# Reshaping a minibinder against a DUF4351 domain-containing protein

The surface this binder covers is a largely helical face of a DUF4351 domain-containing protein from Actinomycetes. Nonpolar side chains lie among arginines and aspartates, offering both hydrophobic contacts and salt bridges.

Target sequence: MTVDLSFFRSETSQRLRAEGRVEGRVQTLIDAILRSLRARGIEVSQEARQRIESCRELDTLDAWFDRSLTASSITEIFDKEG

Starting binder, 94 residues: SEKEKAEKRYRQILDRLFELMEKNRELLEKNEELRELKLLVIILLLDVIENREEIGKDFVKEMIDKIKKAFKKIPIFKDENFEKFLDEIKKRLN

Co-folded model of the target and the binder:
Amino acid sequence: MTVDLSFFRSETSQRLRAEGRVEGRVQTLIDAILRSLRARGIEVSQEARQRIESCRELDTLDAWFDRSLTASSITEIFDKEG
Amino acid sequence: SEKEKAEKRYRQILDRLFELMEKNRELLEKNEELRELKLLVIILLLDVIENREEIGKDFVKEMIDKIKKAFKKIPIFKDENFEKFLDEIKKRLN
């Protein structure tokens, strides 16, 4: 029986690279949210900034970024729309 | 022989598994690459906006128009909220 296990180790390495790419997207989304709000003149308290900067969930950050493009206040970004 | 048949079957199954793993890897990379491209374009525009006093408002407007046109042509990049954001920024430049 000949099984090439080196392919599975390569896949594991690629999965770790994908996890690093996810972290890069998290940081980029945080940056995009804060800079979009600043460009639109939306006031961001220190507490709100810390909440955004500490978030590590891509789905949540994606939703916050989408809202940051049109929201009139920071509370509209965090609100849970049903 | 039975041994040779089993070995052939194992190789065929393993080859199929490797093929599926490679296809899934490519799909994941393409999906993340497309998302990263969109974010990079947005970050570039935000940099241009923040440097508007050195670069000039006309260049910022040019970049906004180019991005808006490109996002309309690429279905995965269509984003009504982003288009509204771009229109708002253009108005604020005046």

At the start, the binder's helix 3 lays L39, I42 and I43 against target T28, L29, A32 and F65, while its D47 and E50 pair with target R35. Helix 5 covers target A39, R40, L69 and T70. All structures and effects described here come from comparing computer predictions of the complex, and none is measured.

## R to V at position 9, L to K at position 20, N to E at position 81

The first mutant combines these three changes and is predicted to strengthen binding. In helix 1, V9 grazes target L5, where arginine had no lasting contact, and position 20 stays off the interface. In helix 5, E81 keeps the asparagine's contact with target T70 but loses L69 and a hydrogen bond to D66. The binder also repositions, its E36 trading target R21 for R25. No single change can take the credit, and all three carry forward in the best design so far.

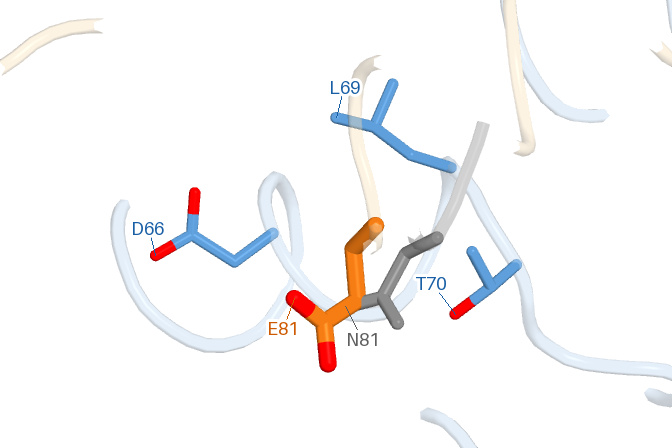
N to E at position 81 near target D66, L69 and T70, with the old side chain gray, the new one orange and target residues blue. In every panel, a dashed line is a polar contact in that particular model; the text follows the consensus of the predictions, so the two can differ.

## I to K at position 43

This change is expected to reduce affinity. I43, in helix 3, rests against target T28 and A32, and with lysine the complex cannot be placed reliably. A charge probably suits these small, neutral neighbours poorly. Isoleucine stays.

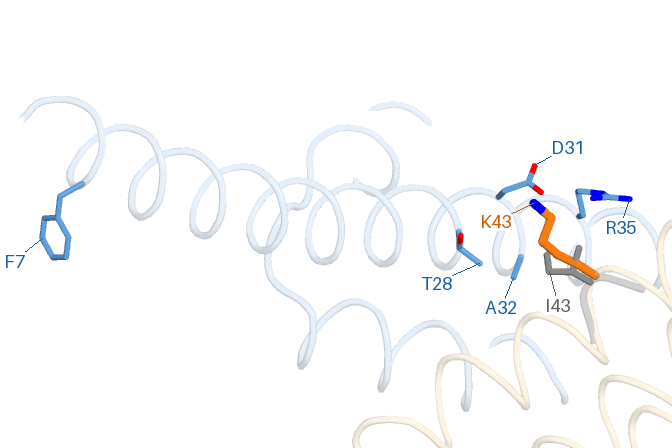
I to K at position 43, with target F7, T28, D31, A32 and R35.

## L to F at position 40

The result is a large predicted gain. The helix 3 leucine has no consistent target contact, whereas phenylalanine reaches target V3 and F8, plausibly because its ring extends farther toward these hydrophobic groups. As the binder resettles, its K38 forms a salt bridge with target D66 and its I43 eases away from target A32. This mutant becomes the best design so far.

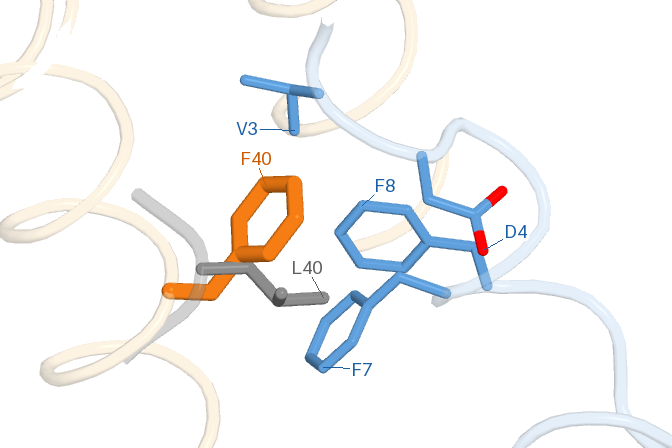
L to F at position 40, with target V3, D4, F7 and F8 and the old binder overlaid on the new pose.

## E to Y at position 33

Predicted affinity falls sharply. Neither residue engages the target from this helix 3 position, so the effect seems indirect. The binder moves and gains some contacts, but its K38 parts from target D66 and its L39 from target F65. The change is dropped.

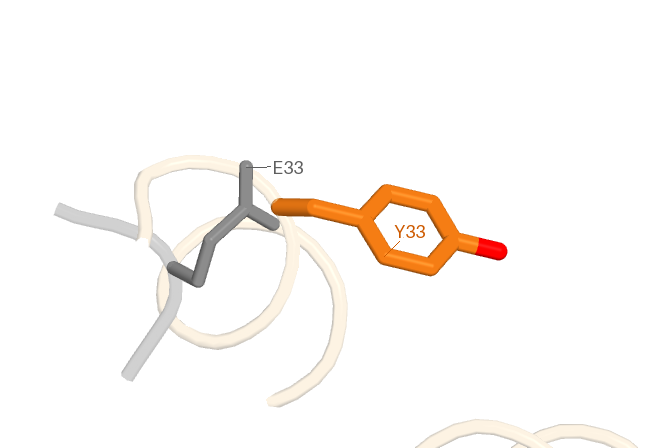
E to Y at position 33, with the old binder overlaid on the new pose and no target residue near enough to draw.

## K to R at position 38, F to W at position 82, F to Y at position 85

This mutant comes out far behind in the prediction. Binder R38 preserves the bridge to target D66, and Y85 still meets target R40 and L69. W82 loses the phenylalanine's light touch on L69, and binder K84 leaves target T70 as the complex rearranges. The changes cannot be separated here, and none is kept.

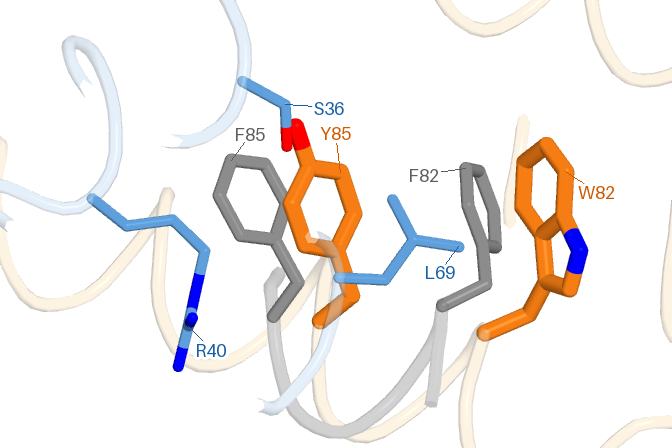
F to Y at position 85 and F to W at position 82, with target S36, R40 and L69.

## I to K at position 43, with F40 present

In this background, the change is predicted to weaken binding greatly. I43 now only brushes target T28, A32 and R35; lysine loses A32, and the binder is displaced. A positive charge near the target's R35 may be unwelcome, which would fit both lysine mutants. I43 remains.

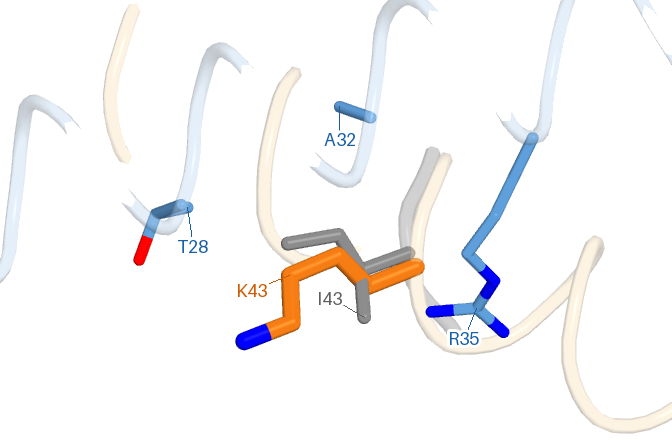
I to K at position 43, with target T28, A32 and R35.

## R to F at position 35, F to W at position 40, E to W at position 88

Together these give a large predicted loss, with no dependable placement of the binder. The mutant removes the salt bridges from binder R35 to target D62 and from binder E88 to target R40, and enlarges the ring beside target V3 and F8. Aromatic groups cannot replace charge pairs, although the responsible change is unknown. All are discarded.

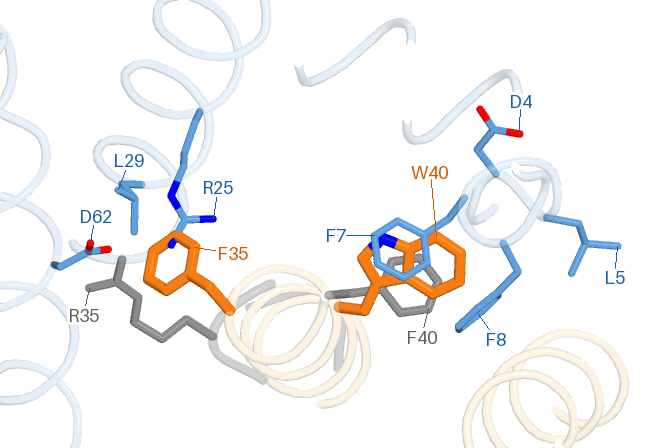
R to F at position 35 and F to W at position 40, overlaid on the earlier design's pose, with target D4, L5, F7, F8, R25, L29 and D62.

## E to P at position 32

Proline is expected to reduce affinity substantially. Binder E32 has no persistent target contact at this stage, nor does its replacement, yet the binder moves. Proline lacks a backbone amide hydrogen and may distort helix 3. It is not adopted.

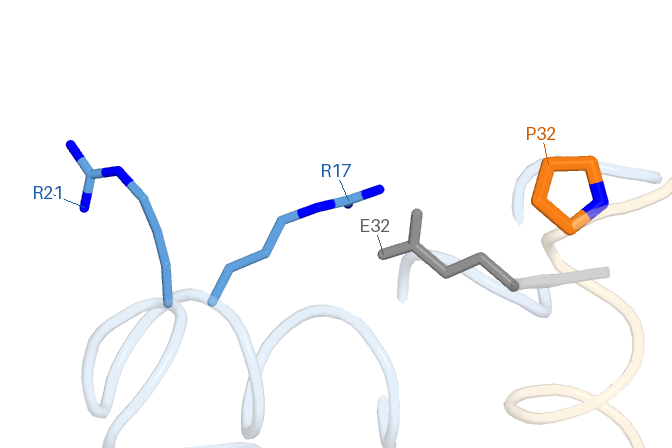
E to P at position 32, with target R17 and R21.

## E to N at position 50

Predicted affinity drops steeply. E50, in helix 3, forms a salt bridge with target R35. Asparagine instead hydrogen-bonds to the backbone of target R35 and A39 and lies against R38 and A39. The repositioned binder loses its links from K38, L39 and E81 to target D66, F65 and T70, respectively. The neutral contacts apparently do not compensate, so glutamate stays.

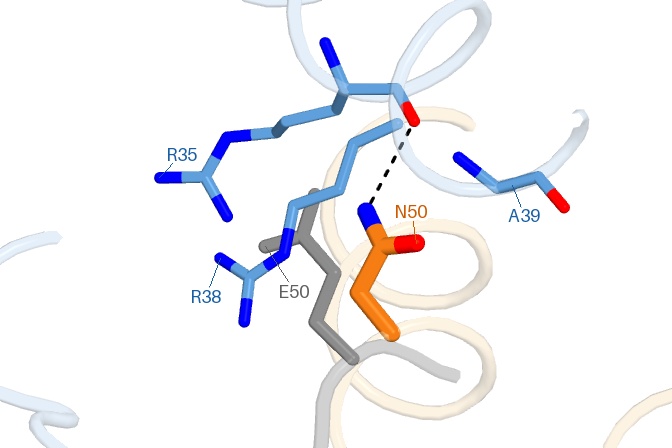
E to N at position 50, with target R35, R38 and A39 and the old binder overlaid on the new pose.

## K to Q at position 38

This mutant falls well behind in the prediction. Lysine pairs with target D66 from helix 3, while neutral glutamine finds no lasting partner. The binder adjusts, bringing its F40 to target L16 and its I43 to target A32, but the lost charge pair probably matters more. K38 is retained.

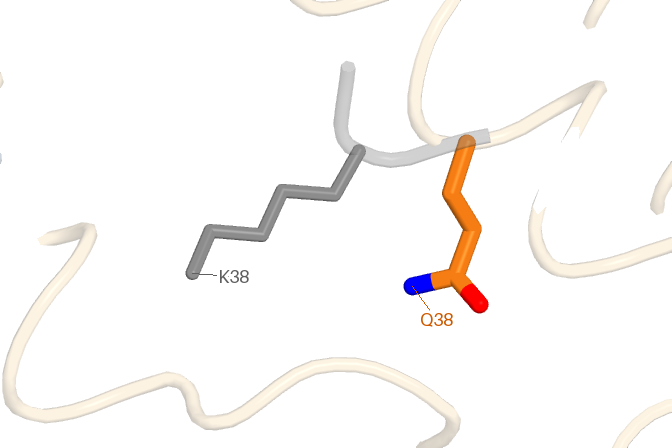
K to Q at position 38, with the old binder overlaid on the new pose and no target residue near enough to draw.

## E to Q at position 36, L to A at position 46, F to I at position 85

The combination is predicted to weaken binding severely, and the binder's location becomes uncertain. It neutralizes a glutamate at the edge of target R25, shortens a leucine lying along target R35, and removes the ring against target R40 and L69. Any of these could contribute, and none carries forward.

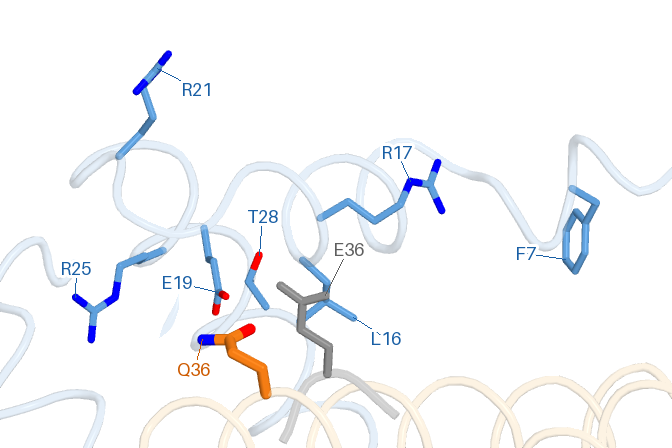
E to Q at position 36, with target F7, L16, R17, E19, R21, R25 and T28.

## E to A at position 32

Alanine gives a predicted loss, though a smaller one than proline. Again neither residue holds the target directly; the binder moves and its R16 meets target F7. Because alanine suits helices, backbone distortion cannot explain both mutants. Glutamate may offer a longer-range attraction to target R17 and R21, and it stays.

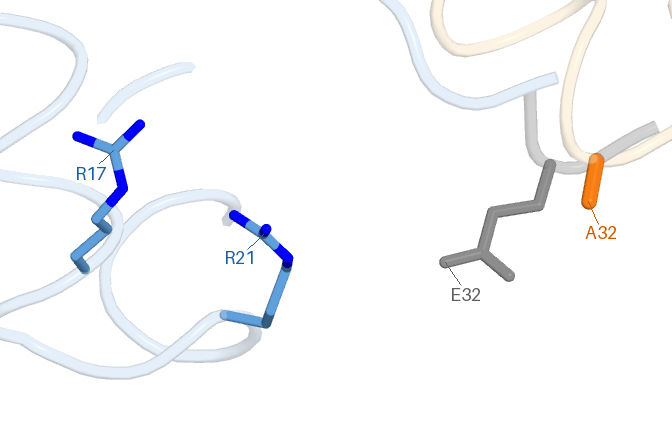
E to A at position 32, with target R17 and R21.

## L to P at position 46

Predicted affinity falls a long way. L46 lies along target R35, and with proline no trustworthy arrangement emerges. The change probably both removes a nonpolar contact and disrupts helix 3, so it is rejected.

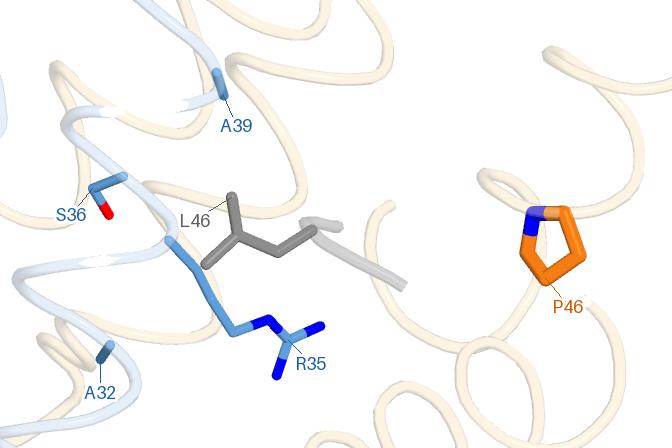
L to P at position 46, overlaid on the earlier design's pose, with target A32, R35, S36 and A39.

## L to M at position 44

This conservative change comes out behind in the prediction. Neither helix 3 side chain makes regular contact with the target, and the contacts do not explain the result. Leucine is kept.

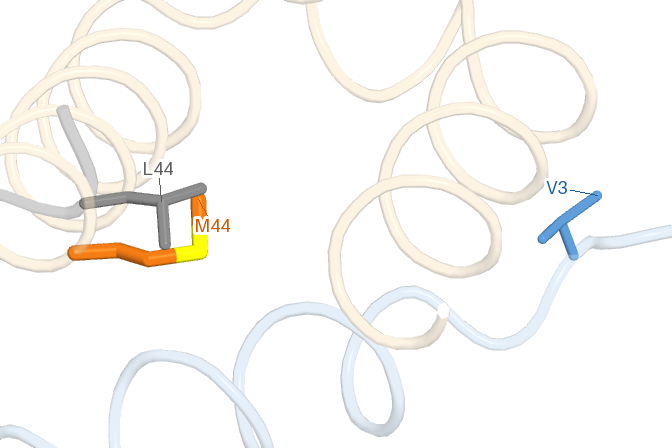
L to M at position 44, with target V3.

## L to W at position 17

Tryptophan is expected to reduce affinity markedly. L17, in helix 1, nestles against target F8, a contact that disappears as the mutant repositions. The larger ring may not fit the space leucine occupies. L17 remains.

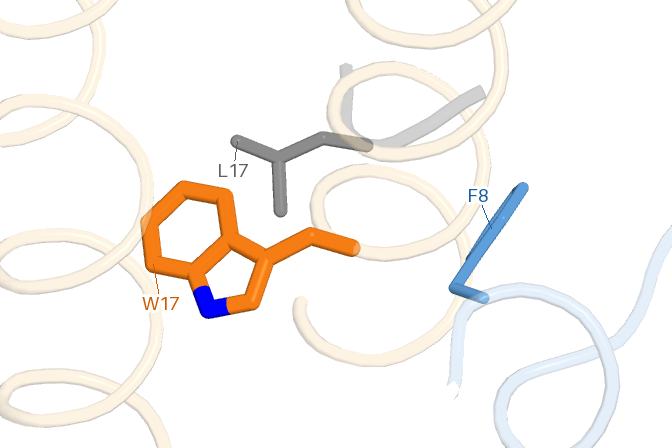
L to W at position 17, with target F8.

## F to Y at position 85

Made alone, this change brings a large predicted loss. Tyrosine retains the helix 5 contacts with target R40 and L69 and adds a hydrogen bond to S36. However, the binder moves, separating its K38 from target D66 and its K84 from target T70. The hydroxyl seems hard to accommodate without disturbing other contacts, and phenylalanine stays.

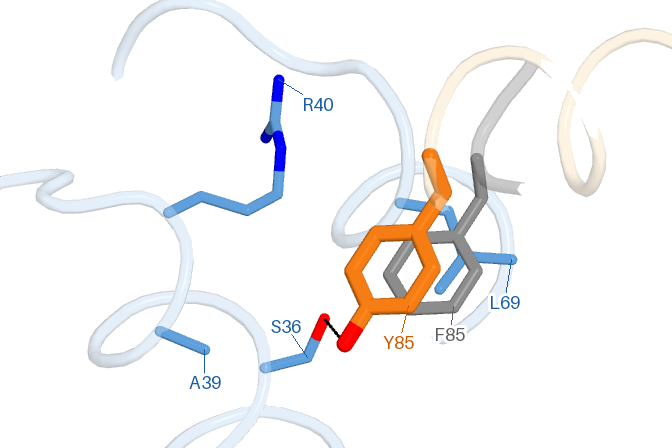
F to Y at position 85, with target S36, A39, R40 and L69.

## R to Q at position 16

Glutamine is expected to enhance affinity. The helix 1 arginine only skims target L5, and glutamine has no regular partner, while binder I42 gains contact with target L69. Removing a positive charge may help against an arginine-rich target, but the contacts do not establish the cause. Q16 joins the best design so far.

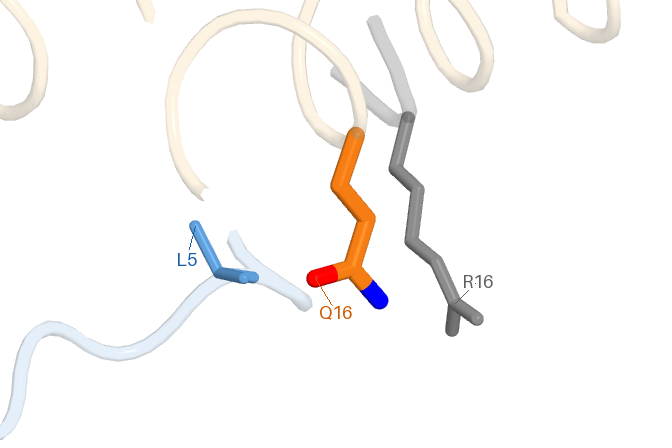
R to Q at position 16, with target L5.

## F to Y at position 85, with Q16 present

Here too, tyrosine is predicted to weaken binding considerably. It still meets target R40 and L69, now without the hydrogen bond to S36. Binder F40 reaches target L16, but binder K84 leaves target T70, as in every mutant containing Y85. This recurrence suggests that the hydroxyl unsettles helix 5. F85 is retained.

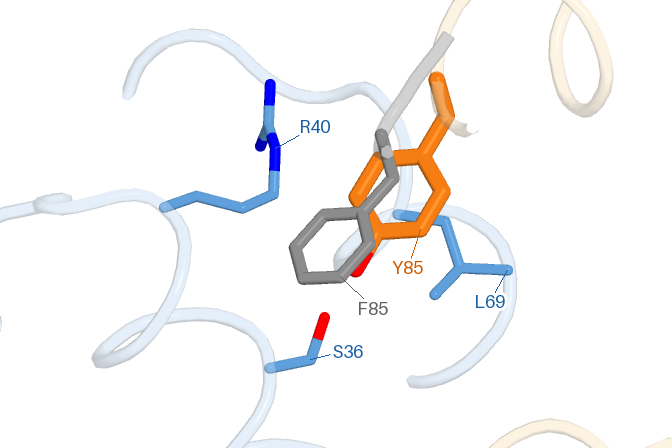
F to Y at position 85, with target S36, R40 and L69.

## D to W at position 47

Predicted affinity falls heavily. D47, in helix 3, forms a salt bridge with target R35, which tryptophan merely grazes. The displaced binder gains contacts through its E36 and I43, but its R35 and K38 both leave target D66, and its L39 leaves target F65. Bulk appears a poor substitute for negative charge here, so aspartate stays.

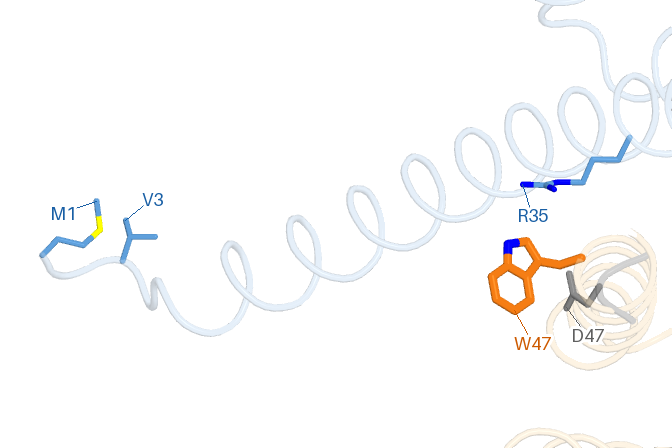
D to W at position 47, with target M1, V3 and R35.

## What this target wants from a binder

The best design overall carries V9, Q16, K20, F40 and E81. It comes out far ahead of the start in the prediction, with a confidently modelled interface.

Final sequence: SEKEKAEKVYRQILDQLFEKMEKNRELLEKNEELRELKLFVIILLLDVIENREEIGKDFVKEMIDKIKKAFKKIPIFKDEEFEKFLDEIKKRLN

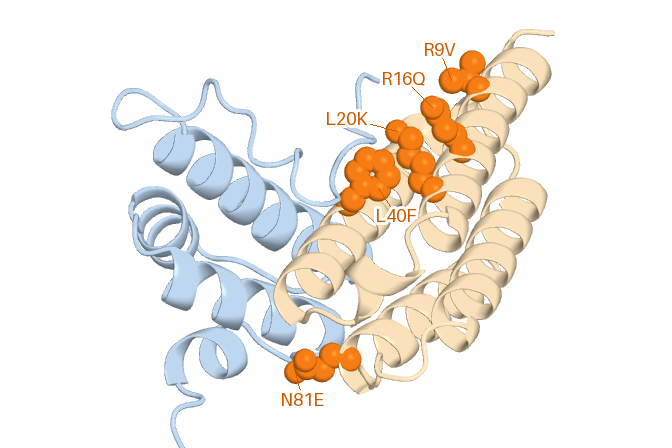
The final complex, with the target pale blue, the binder pale orange and side chains that differ from the start as orange spheres.

The predictions favor complementary charges around a nonpolar centre. Acidic binder residues at 47 and 50 pair with target R35, and the basic residues at binder positions 35 and 38 pair with target D66. Single changes support the charges at 38, 47 and 50. Binder E36 and E88 also pair with target R25 and R40, respectively, though neither is tested alone.

Between these charges, binder L39 and I42 cover target L29, F65 and L69, and binder L46 lies along target R35 and S36. In helix 5, F85 meets target R40 and L69, E81 and K84 meet T70, I89 meets A39, and R92 hydrogen-bonds to the backbone of R40.

On the binder, the predictions prefer phenylalanine to tyrosine at 85, and to leucine at 40, although the contacts F40 first makes are not among the firm ones in the final model. They also favor glutamine over arginine at 16. They disfavor proline at 32 or 46, lysine at 43, tryptophan at 17 and the removal of paired charges. Even positions without lasting target contacts deserve care, since the changes tried at 32, 33 and 44 all lower predicted affinity.